User: Here is a YbjN domain-containing protein from Sphingomonadaceae and an 83-residue minibinder.

Target: MKKRYFLLGLGLALGTLASSVQAKDDKPCGANMVCASDPNTIVAALQKAGYKAKLGKDGVGDPEIDSAASGYSFSIYFYDCVEHKQCAAIQFYVSFEADPQNTEAFANKWNTDKRFLRARVNDKKELVFDHDVSTIGGLNQTNFADLLEWMASALNDVRAYLNPKK

Starting binder: QDVRNLSDPQFKEIVRNAKYDALGKDFDDDDADDPNQFKPPSVSDETVKVIKKAYEQFLKSSPDLSASALLSYLSSAFSSLFS

The two are predicted to dock like this:
Amino acid sequence: MKKRYFLLGLGLALGTLASSVQAKDDKPCGANMVCASDPNTIVAALQKAGYKAKLGKDGVGDPEIDSAASGYSFSIYFYDCVEHKQCAAIQFYVSFEADPQNTEAFANKWNTDKRFLRARVNDKKELVFDHDVSTIGGLNQTNFADLLEWMASALNDVRAYLNPKK
Amino acid sequence: QDVRNLSDPQFKEIVRNAKYDALGKDFDDDDADDPNQFKPPSVSDETVKVIKKAYEQFLKSSPDLSASALLSYLSSAFSSLFS
């Protein structure tokens, strides 16, 4: 089992163990590419495509980017990191407060009808939509911009799904 | 059930939920149109240091290493930071 990186970032200054985890993305991000291994490339690509981007940390020390589209705030979380760096994947993530409508059947109908975002609910009836993307090898600018258009379109569908009128 | 055996996504979800509980439902997010949306903000390096120290203390001192006990413990740590 992998050691939890949260502890590796602090507790292993003692030099007792080399991390048993080899970085999945151990190459530099190519010129003009978009890579989870270099979060600033994602910030720049978001801004170039017309989206706000605020780079910070998640609560465990990995990168997190805050953005917005289609009237919703969303997060970009980072995965497959080594000591909070060399991340190999990102996850688009948006969540909603508990609501009685947030049942497993509700989420499964979304998953049946829609692409890109998957939906899931927890035992508190909170609803999450997310989509994972590998950036191994780097994404080019056109590819990343199109992913953002998919995200914006999916968020419009989320609004319609959560607010079925007419 | 033991938090030391959780996968990375499961552990991060506990931490996100602790942030959410500490911020409460009235968190103001200028970019959201839907009042039922909630997006806990990213945190600073200083916040990460505090939460990491809180987790280390939890592991040393808590008789209960369940996810729910960790959630409550970290929620208190976040509440101190956000107040």

How does the binder sit?

Model: Its first helix lies against the target's 58–62 loop and the strand residues Y77, Y79 and Y93. A long binder loop follows the target's strands, making backbone hydrogen bonds, and the second helix touches target K57, G61 and L7. All structures and binding effects here are computed, not measured. Each trial is compared with the incumbent, the best design so far.

User: Binder V48, in the second helix, rests on target G61. What does V48Q do?

Model: Predicted binding is reduced, and no reliable pose emerges. Glutamine may be too long for a spot so near the target's backbone.

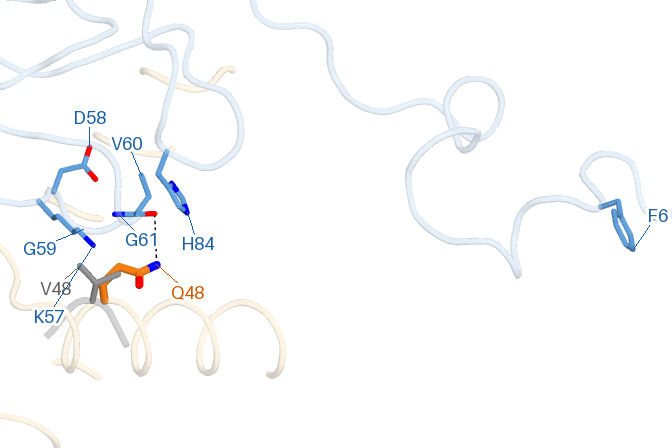
V48Q beside target K57 through G61, with the old side chain gray, the new one orange and target residues blue. Only one of the repeated predictions is pictured each time, with dashes for its possible hydrogen bonds; the description keeps to bonds found in a majority of the models.

User: R16, in the first helix, lies against target Y77 and Y93. What about R16A?

Model: Predicted binding is sharply reduced, leaving the pose uncertain. Arginine's long chain and flat tip suit aromatic rings, which alanine probably cannot reach.

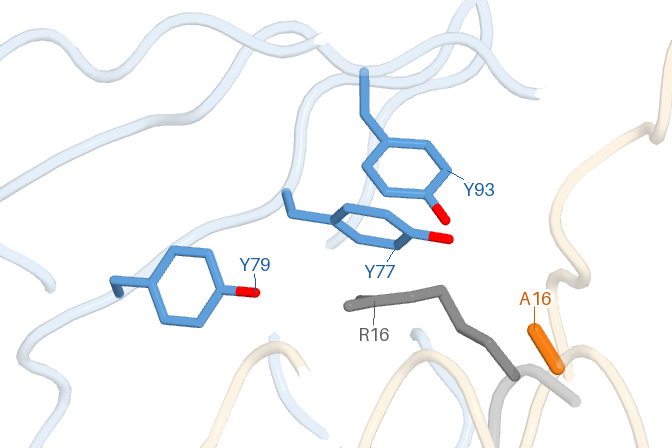
R16A with target Y77, Y79 and Y93.

User: In the same helix, F11 contacts target R4 and V60. And F11D?

Model: It greatly reduces predicted binding, with no dependable placement. Aspartate could in principle pair with R4, but losing a large nonpolar ring against V60 likely matters more.

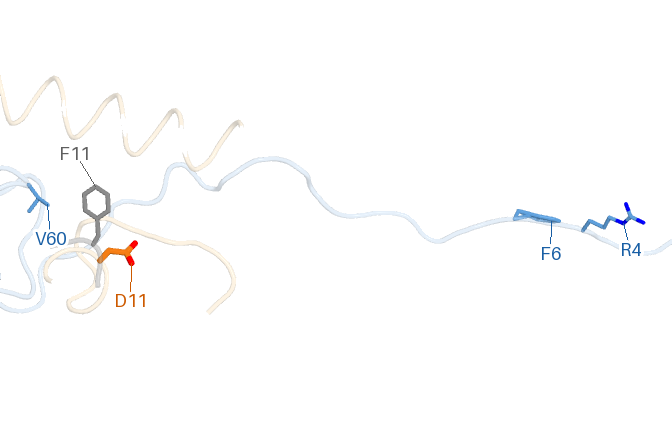
F11D with target R4, F6 and V60.

User: The backbones of loop residues V3 and V43 hydrogen-bond to target R4 and K57, respectively. What happens with V3F plus V43S?

Model: Predicted binding is much reduced, and the pose is unresolved. Serine may hold an extended backbone less well than valine, but either swap could be responsible.

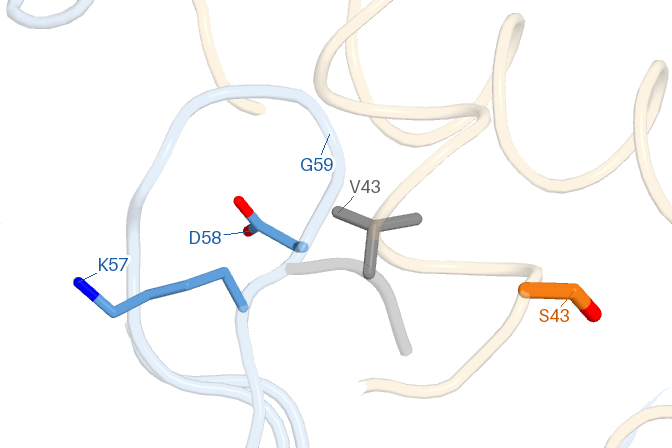
V43S overlaid on the incumbent's pose, near target K57, D58 and G59.

User: Loop residue D33 touches target G71 and shares a backbone hydrogen bond with it, while L81, in the third helix, has no steady target contact. How do D33E and L81A fare together?

Model: Predicted binding is improved, and both swaps enter the incumbent. E33 keeps the same G71 contacts and A81 gains none, so the contacts do not explain the gain, and neither swap can be credited alone.

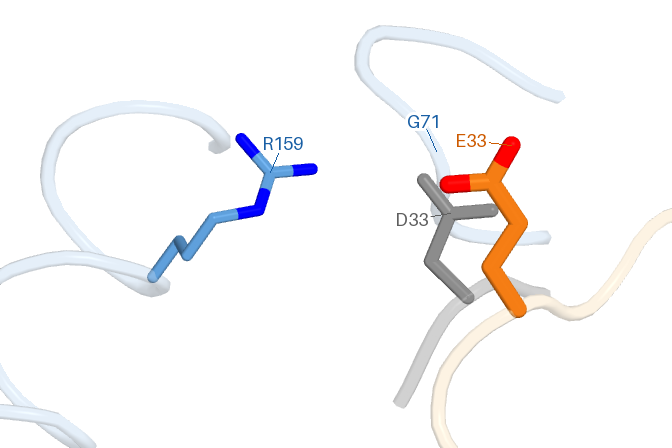
D33E with target G71 and R159.

User: Loop residue Q37 nestles against target Y72, S73 and F96, hydrogen-bonding to the S73 backbone. What if Q37T is paired with V48A, at the target G61 contact?

Model: The pair reduces predicted binding heavily, and no convincing pose is found. Threonine may fall short of glutamine's hydrogen bond, and alanine offers less packing surface, but their effects cannot be separated.

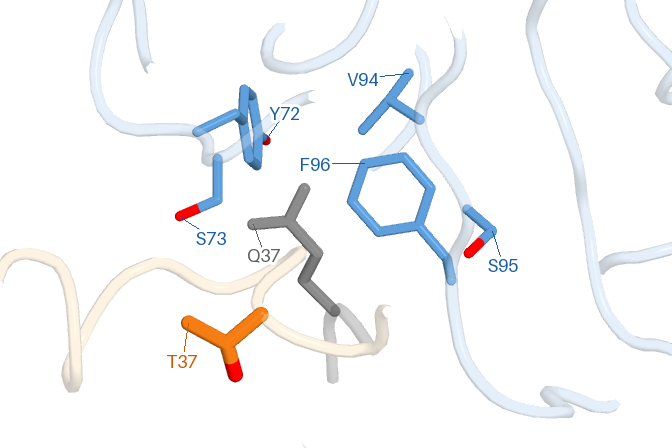
Q37T overlaid on the incumbent's pose, among target Y72, S73, S95 and F96.

User: V15, in the first helix, sits on target G59 and V60. What comes of V15P?

Model: A large reduction in predicted binding, without a trustworthy pose. Proline lacks the backbone NH a helix needs, so it probably distorts the segment carrying binder F11, K12 and R16.

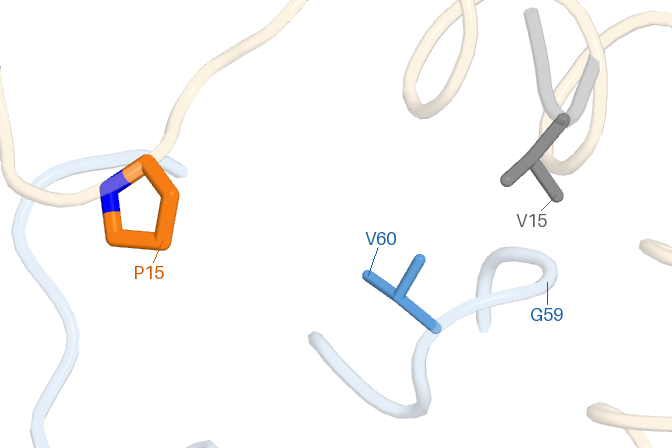
V15P overlaid on the incumbent's pose, next to target G59 and V60.

User: What about V48M, replacing the valine on target G61?

Model: Predicted binding is reduced. Methionine meets target V60 instead, and binder K12 gains packing on target D58. However, binder V15 loses target V60, S42 loses target G56, and V43 loses its backbone bond to target K57. The longer side chain seems to unsettle its neighbours.

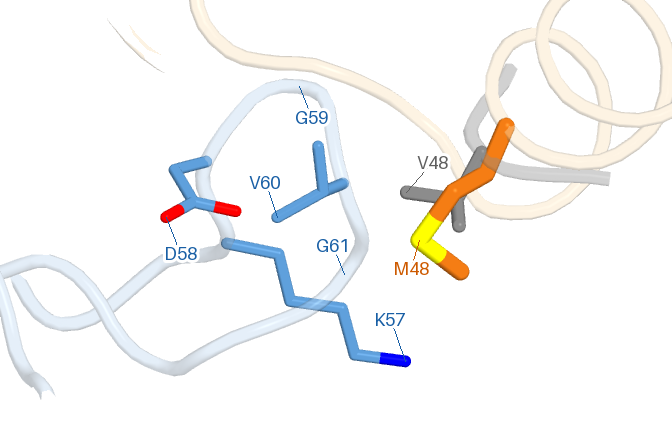
V48M along target K57 through G61.

User: And V48I, at that same contact?

Model: This reduces predicted binding too. Isoleucine touches target K57 as well as G61, but binder S42 and D45 stop packing against target G56 and K57, respectively. Glutamine, methionine and isoleucine are all larger than valine, which suggests that room here is limited.

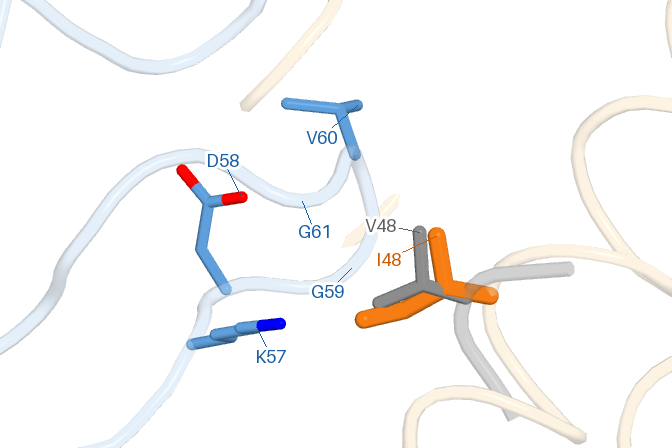
V48I along target K57 through G61.

User: Loop residue F38 makes backbone hydrogen bonds with target S95 and lies against S95, F96, E97 and E126. What does F38K do?

Model: It improves predicted binding and joins the incumbent. Lysine keeps the backbone bonds and the packing on target S95, F96 and E97, and adds a salt bridge to E126, though binder D21 loses its bridge to target K124. A positive tip probably suits this acidic patch better than a ring does.

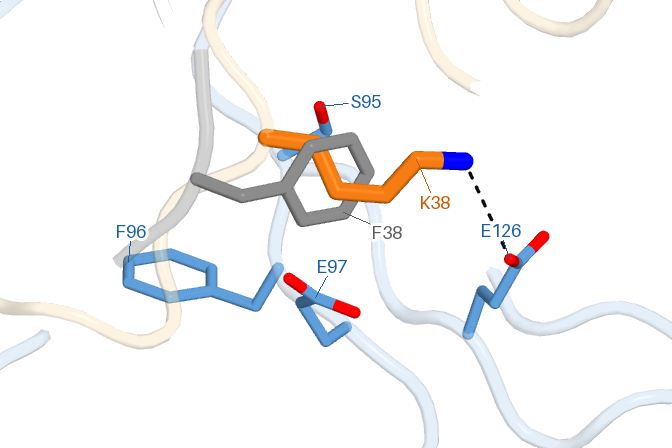
F38K with target S95, F96, E97 and E126.

User: Nearby, N36 pairs its backbone with that of target E97. How about N36Q?

Model: Predicted binding is essentially unchanged, so the incumbent stays. Glutamine keeps that bond and adds one to target N163, while binder R16 and D31 gain hydrogen bonds to target Y77 and S73. Binder E33 loses target G71, however, and D31 loses target A68, so the changes may cancel.

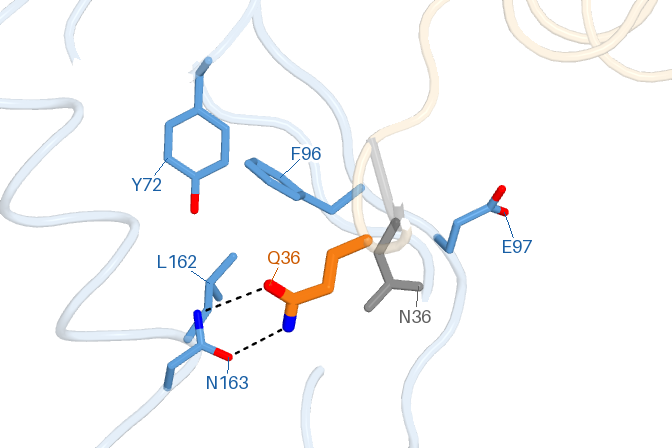
N36Q with target E97, L162 and N163.

User: K12, in the first helix, forms salt bridges with target D58 and D62, touches V60 and Y79, and hydrogen-bonds to the F78 backbone. Loop residue K39 bridges to target D66 and touches S73. What of K12M with K39D?

Model: Predicted binding is severely reduced, and the binder cannot be placed with confidence. Methionine cannot form salt bridges, and aspartate would face the like charge of target D66. Both are plausible causes, and this trial isolates neither.

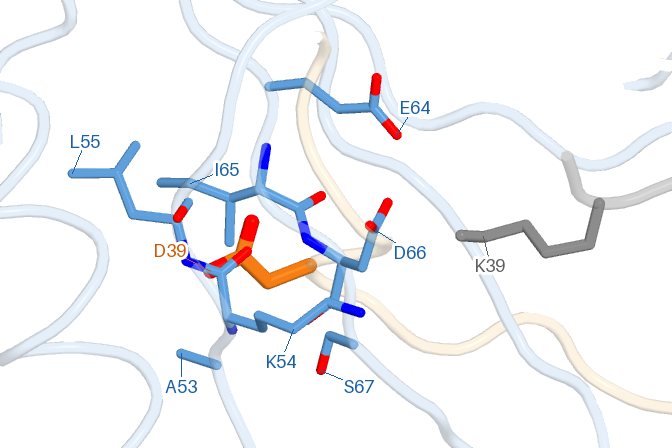
K39D overlaid on the incumbent's pose, near target K54, E64 and D66.

User: The binder's K52, in the second helix, has no steady target contact. What does K52A do?

Model: It leaves predicted binding about unchanged and is not kept. Alanine touches target F6 and L7, and binder F11 also reaches F6. Those gains may be offset by losing the salt bridge from binder K19 to target E64 and the backbone bond from binder V43 to target K57.

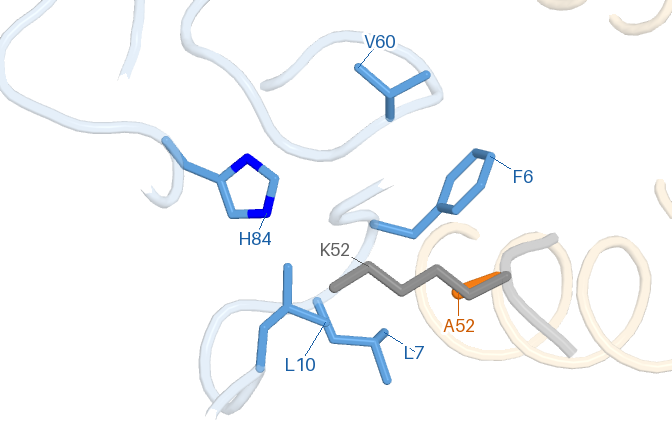
Binder K52A with target F6, L7 and L10.

User: Loop residue P40 also lacks a steady target contact. And P40V?

Model: Predicted binding is improved, and the swap is carried forward. Valine only grazes target E64, S75 and Y77, but binder S42 now touches and hydrogen-bonds to target E64, and Q37 gains packing on target S73. Binder K38 loses one hydrogen bond to target S95, and K39 loses target D66. Removing proline's constraint may let the loop settle into a better fit.

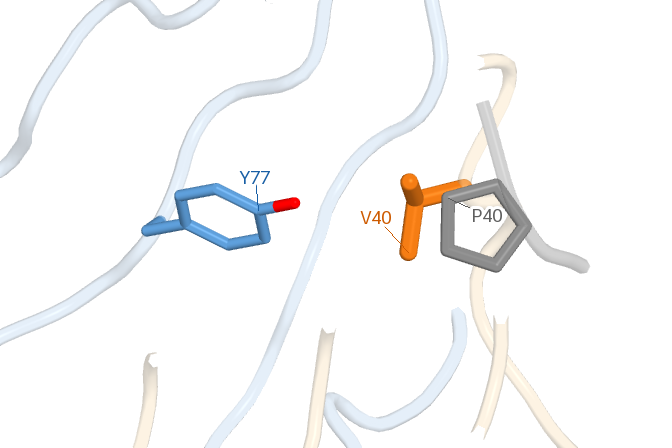
P40V beside target Y77.

User: Y55, in the second helix, leans on target F6. What about Y55D?

Model: Predicted binding is practically unchanged, and the incumbent stands. Aspartate forms a salt bridge with target R4, which binder V3 and L59 also contact, and binder K25 bridges to target E97. These contacts appear to make up for the lost aromatic packing.

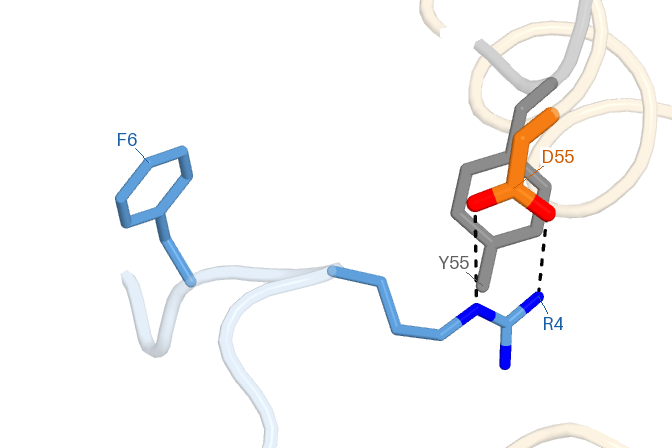
Y55D with target R4 and F6.

User: Which design comes out best, and what does this target want?

Model: The best carries D33E, F38K, P40V and L81A, with a confidently modelled interface and predicted binding greatly improved over the start.

Final binder: QDVRNLSDPQFKEIVRNAKYDALGKDFDDDDAEDPNQKKVPSVSDETVKVIKKAYEQFLKSSPDLSASALLSYLSSAFSSAFS

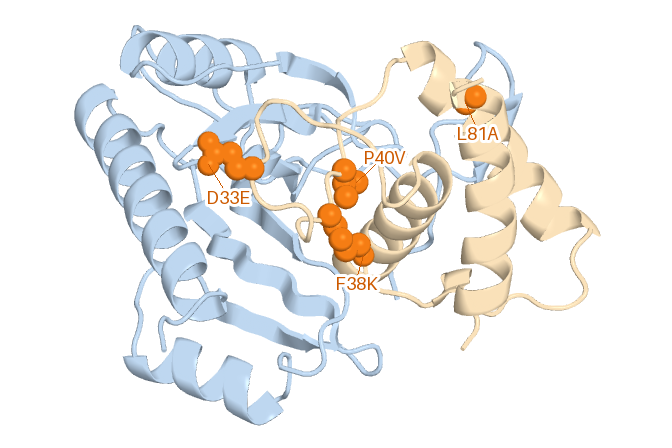
The final complex, with the target pale blue, the binder pale orange and side chains that differ from the start as orange spheres.

The predictions favor an intact first helix, with a large nonpolar side chain at binder position 11 against target V60, valine at 15, and arginine at 16 across target Y77 and Y93. Lysine at 12 suits target D58 and D62, though it is only tested in a double swap.

In the long loop, they favor lysine over phenylalanine at 38, facing target E126, and valine over proline at 40. The best design also keeps Q37 against target Y72 and F96, and backbone bonds from binder positions 33, 36, 38 and 43 to target G71, E97, S95 and K57. Position 48 prefers compact valine, while 36, 52 and 55 tolerate the swaps tried.

The predictions argue against aspartate at 11, proline at 15, trimming 16 to alanine, and extra bulk at 48.